# Editing a minibinder against FAD:protein FMN transferase

The target is FAD:protein FMN transferase from Acidimicrobiales.

Target sequence: MASAVVVQTHDAPPDAGRVAQHRLVELEALWSRFAEGSDLDRLNRAGGEPVTVSRATITLLRTMAEGAEVSEHRYDPTILPALLDAGYRASVDDPERVTELPPGHHRSGVGLADMEVDNEHRTATLPAGVAIDPGGIGKGLAADLVAELLVSKGAAGALVSIGGDVAMAGEAPRPAGWVIEVEDPHEPSRAVARMAVRAGGVATSSTLSRRWQGRSGSTHHVIDPTTGAPSTTDLATVTVVASRAWLAEVHATGALLGGSGDVSAYADRHRLNLLAIDHAGRRVVTDGLMPTLLREELVQR

Starting binder sequence: LIPVDVNKFDIDVVKQLHDQIYELAQRNPDLIDHEKYAKVMRAAAIIHTKYLFPDDDEDEEELQKELLELFREFVELIEELLS

Every structure and binding effect described here is computed rather than measured.

## 1. Y22W

Does Y22W make the binder bind the target better? Yes, predicted binding goes up. On binder helix 1, Y22 hydrogen-bonds to the backbone of target A199 and rests against A199, G200 and S243. Tryptophan keeps all of this and also reaches target A242, although binder Y51 loses its hydrogen bonds to target R55 and N119. The broader ring probably covers this patch of small residues more fully. This variant becomes the current lead.

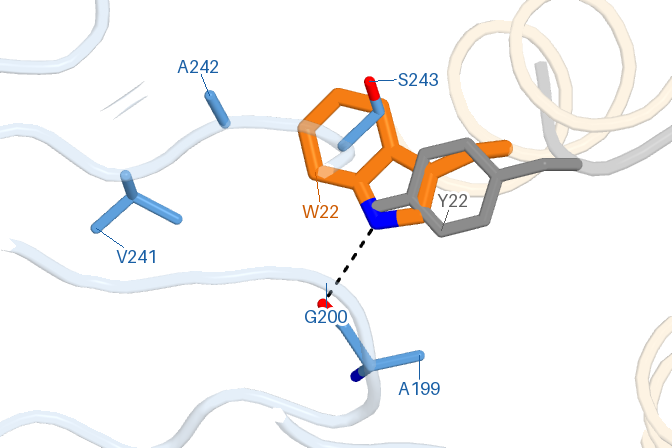
Y22W beside target A199, G200, V241, A242 and S243, with the old side chain gray, the new one orange and target residues blue. Only one of the repeated predictions is pictured each time, with dashes for its possible hydrogen bonds; the discussion ignores those that don't recur across predictions.

## 2. K15Y and H34Y

Would we regret ordering K15Y with H34Y? No, the pair improves predicted binding. On helix 1, K15 only grazes target R244, whereas Y15 lies against it. On helix 2, Y34 contacts and hydrogen-bonds to target R198, just as H34 does. Replacing a positive charge beside an arginine with an aromatic ring plausibly helps, but neither edit is tested alone. Both join the current lead.

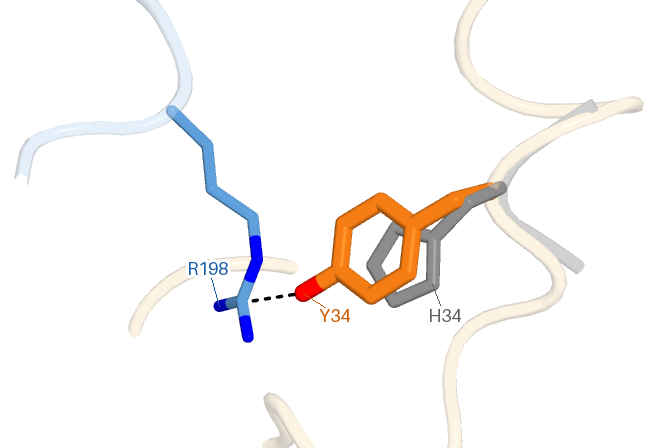
H34Y beside target R198.

## 3. W22Q

Does W22Q improve binding, or is it a liability? It is a predicted liability. Glutamine still touches target S243 but gives up the ring's contacts with A199, G200, V241 and A242, including the backbone hydrogen bond. Nearby, binder Y15 loses target R244, and binder D19 loses target S243. With tryptophan ahead of both tyrosine and glutamine, this position seems to reward a large, flat surface. W22 stays.

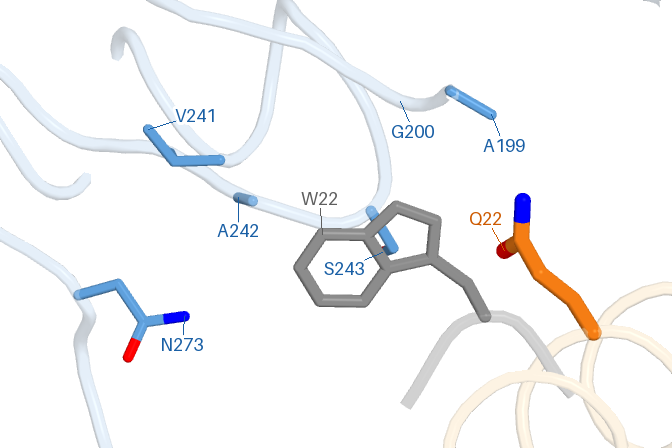
W22Q with target A199, G200, V241, A242, S243 and N273.

## 4. D19W and Y37I

Is the variant with D19W and Y37I an improvement over the current lead? No, it is predicted to be a step backward. On helix 1, D19 forms a salt bridge with target R244 and a hydrogen bond to S243, while W19 merely brushes S243. On helix 2, Y37 touches target A199, but I37 finds no lasting partner. Losing a well-placed negative charge is a likely cost, though either edit could be responsible. Neither is kept.

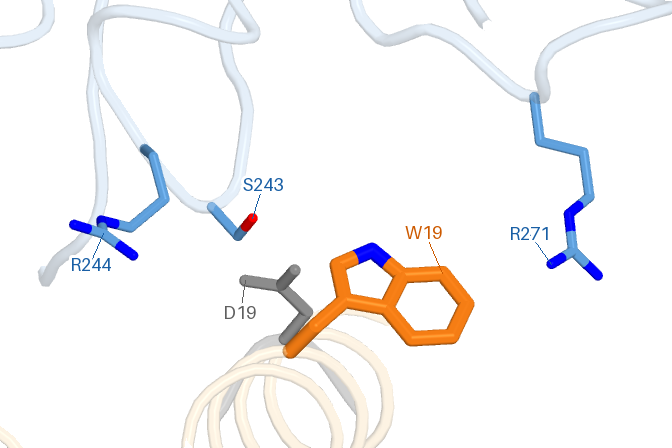
D19W with target S243, R244 and R271.

## 5. A45R and F53V

Does the variant with A45R and F53V hold onto the target as well as before? No, it is expected to hold on less well. On helix 2, A45 sits against target E148 and V151. Arginine gains a salt bridge with E148 and trades V151 for A169. In the binder's loop, F53 contacts target R23 and A56, whereas valine scarcely reaches R23. Binder W22 and Y37 also lose their packing against target A199. Crowding at 45, lost surface at 53, or both may outweigh the new salt bridge. The current lead stands.

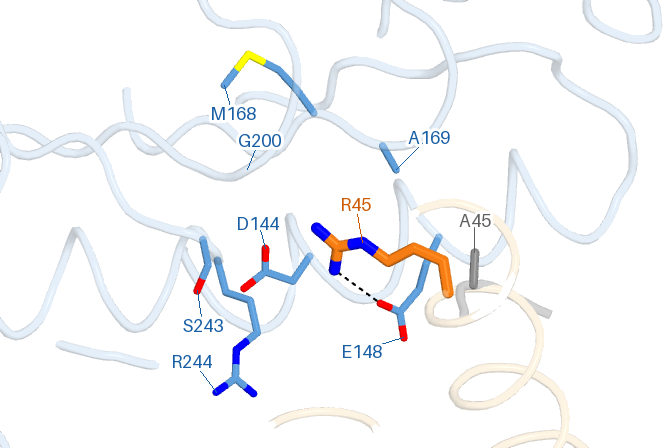
A45R with target D144, E148, M168, A169, G200, S243 and R244.

## 6. I46M

Does I46M strengthen binding? No, predicted binding stays about the same. Isoleucine and methionine both lean on target S152 from helix 2. One nonpolar side chain apparently serves as well as the other for this modest contact, and the current lead keeps I46.

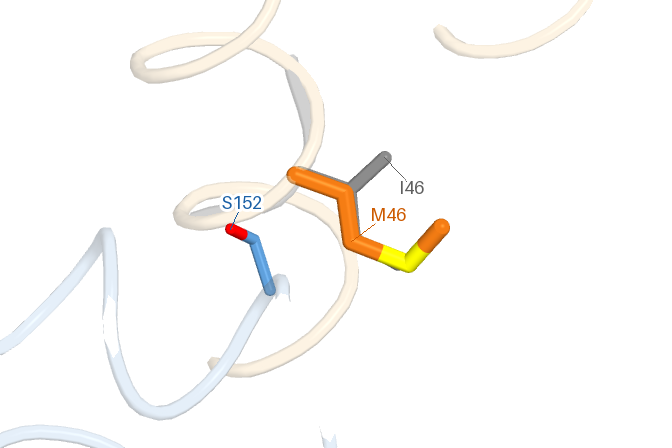
I46M beside target S152.

## 7. E60S

Is E60S an edit we would be sorry to order? Not really, since computed binding is essentially unchanged. On helix 3, E60 forms a salt bridge with target R55, while serine makes no stable contact. Elsewhere, binder Y51 settles against R55, and binder Y37 leaves target A199. The salt bridge may be worth little, as is common when water competes for both charges. The edit is not carried forward.

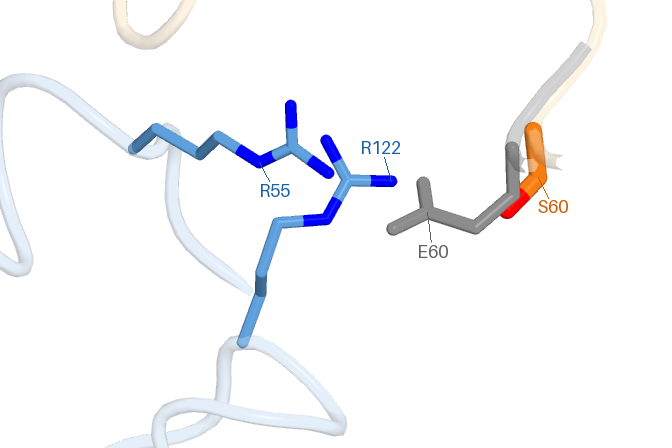
E60S with target R55 and R122.

## 8. L63N

Is L63N a help or a liability? Neither, as the prediction is neutral. On helix 3, L63 only skims target R55, and asparagine has no consistent partner. Binder Y34 picks up contacts with target E171 and P175, without evident benefit. Position 63 seems too peripheral to matter much, and L63 remains.

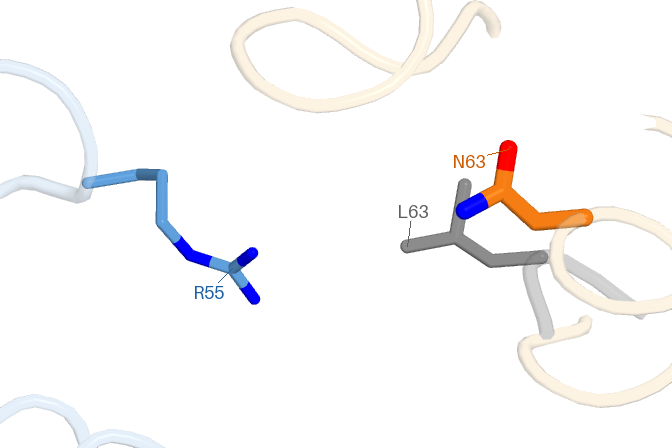
L63N beside target R55.

## 9. F53R

Does the F53R variant improve on the current lead? No, its modelled binding is on par. Like phenylalanine, arginine lies along target R23, but it loses A56, and binder L52 loses target T59. Its positive charge sits close to that of R23 while forming a salt bridge with target E26. These gains and costs may roughly cancel. F53 stays.

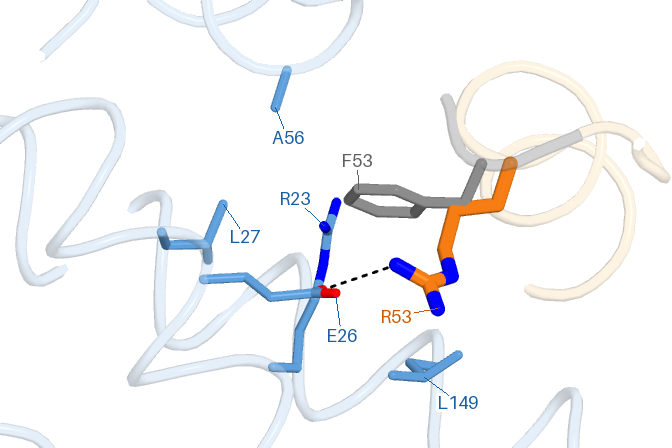
F53R with target R23, E26, L27, A56 and L149.

## 10. D12P and A45E

With D12P and A45E, does the binder keep its grip? No, it is predicted to hold on far less well. Proline removes the salt bridge between binder D12 and target R62 and, lacking a backbone NH, may disturb helix 1. Glutamate at 45 trades target V151 for A169 and hydrogen-bonds to the backbone of G170, but it also puts a negative charge against target E148.

Both variants with a long, charged residue at 45 fare worse, which suggests that the site prefers something small. Each carries a second edit, however, so the blame remains uncertain. Both edits are dropped.

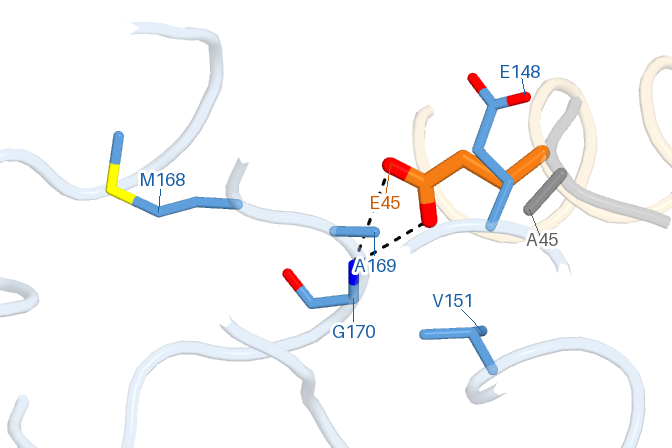
A45E with target E148, V151, M168, A169 and G170.

## 11. A38T and L63E

Do A38T and L63E make the binder bind better? No, predicted binding hardly moves. On helix 2, threonine touches target E171 just as alanine does. E63 gains a salt bridge with target R55, but binder E60 loses its own, so one glutamate seems simply to substitute for the other. The current lead is unchanged.

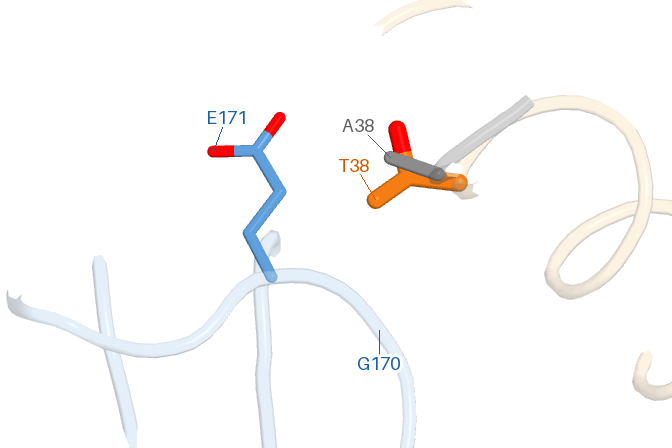
A38T with target G170 and E171.

## 12. H48Y and F53Y

Would ordering H48Y with F53Y be cause for regret? Not really, as expected binding is about the same. On helix 2, Y48 stays against target E148 but lacks the histidine's hydrogen bond to it. In the loop, Y53 gains a hydrogen bond to target R23 and loses contact with A56. The effects could be small or could offset each other. Neither edit is adopted.

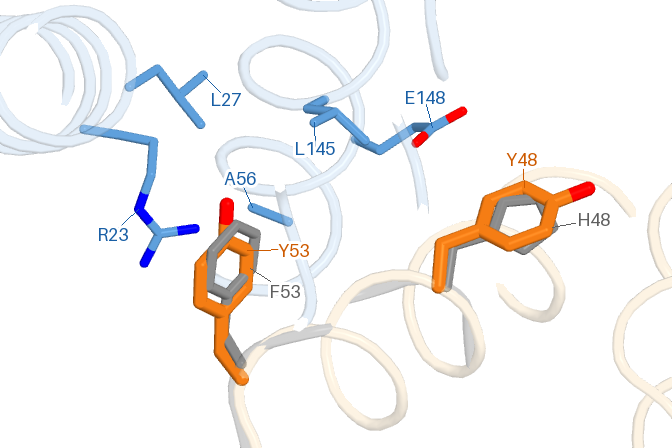
F53Y and H48Y with target R23, L27, A56, L145 and E148.

## 13. D12N and E60W

Do D12N and E60W improve binding, or are they a liability? Neither, because together they are predicted to be neutral. The binder gives up its salt bridges to target R62 and R55. N12 has no regular partner, while W60 spreads across target R55, N119 and E120. The D12 salt bridge therefore looks dispensable, unless the tryptophan is compensating for it. The current lead keeps D12 and E60.

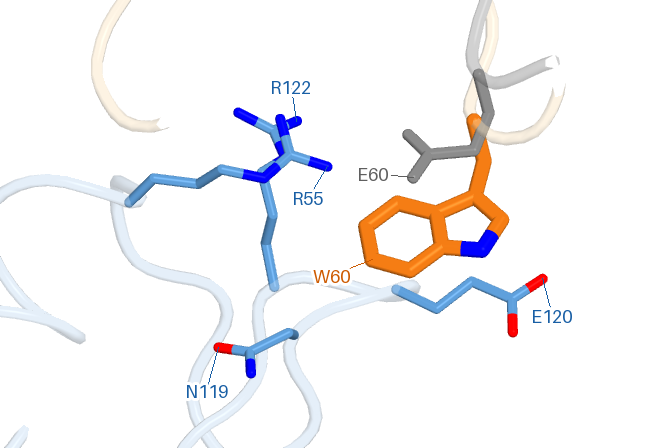
E60W with target R55, N119, E120 and R122.

## 14. H18Y and L52N

Is the variant with H18Y and L52N a step up from the current lead? Yes, it is a predicted improvement. On helix 1, Y18 retains the histidine's contacts with target S243 and R244 and adds a hydrogen bond to the S243 backbone. At the end of helix 2, L52 touches target R55, T59 and L145, whereas N52 keeps only T59 and hydrogen-bonds to it.

Further hydrogen bonds appear from binder Q26 to target T292 and from binder R27 to the backbone of target R271. The added polar contacts plausibly outweigh the lost packing, though the credit cannot be divided between the edits. Both enter the current lead.

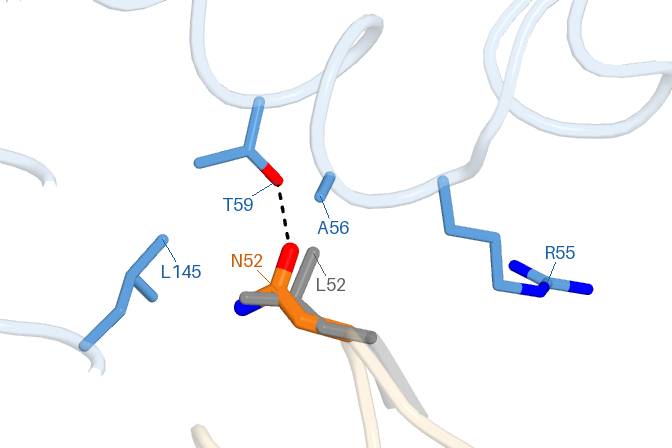
L52N with target R55, A56, T59 and L145.

## 15. P29R and T49G

Does the variant with P29R and T49G still hold on as well as before? Yes, about as well, by prediction. In a binder loop, P29 hardly meets target R198. Arginine lies against R198, despite their like charges, touches target P291, and hydrogen-bonds to the backbone of target A176 and A196. On helix 2, glycine gives up the hydrogen bonds from T49 to the backbone of target E148 and L149, leaving only faint contact. A gain in one place may mask a loss in the other. Neither edit is retained.

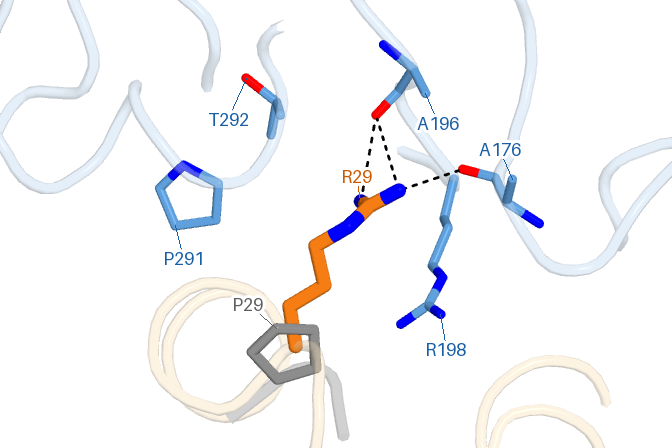
P29R with target A176, A196, R198, P291 and T292.

## What this target wants from a binder

The best design overall carries K15Y, H18Y, Y22W, H34Y and L52N. Its predicted binding is far better than that of the start, and its interface is modelled with confidence.

Final binder sequence: LIPVDVNKFDIDVVYQLYDQIWELAQRNPDLIDYEKYAKVMRAAAIIHTKYNFPDDDEDEEELQKELLELFREFVELIEELLS

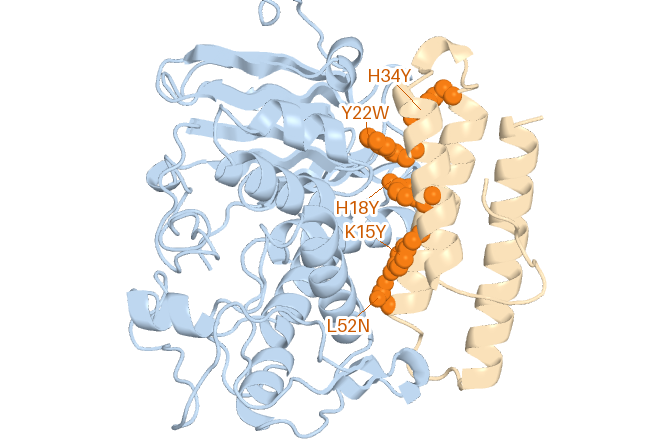
The whole final complex, with the target pale blue, the binder pale orange and side chains that differ from the start as orange spheres.

On helix 1, the predictions favor aromatic side chains facing the target surface around A199 and V241 to R244. The clearest case is tryptophan at binder position 22, which combines broad contact with a hydrogen bond to the target backbone. Tyrosines at 15 and 18 and an aspartate at 19 gather around target R244, although their support comes from paired edits.

On helix 2, the favored design has tyrosine at 34 near target R198, a small alanine at 45 against target E148 and V151, and a polar asparagine at 52 for target T59, again on paired evidence. Binder H48 and T49 add hydrogen bonds around target E148. Loop position 53 accepts phenylalanine, tyrosine or arginine, all large enough to lie along target R23. The edits tried at binder positions 38, 46, 60 and 63 leave predicted binding much the same.

The predictions argue against replacing W22 with a smaller polar residue and, less certainly, against removing D19 or Y37, shortening F53 to valine, putting proline at 12, or placing a long, charged side chain at 45. No variant that adds a salt bridge comes out ahead, whereas every predicted gain includes a larger aromatic side chain on helix 1.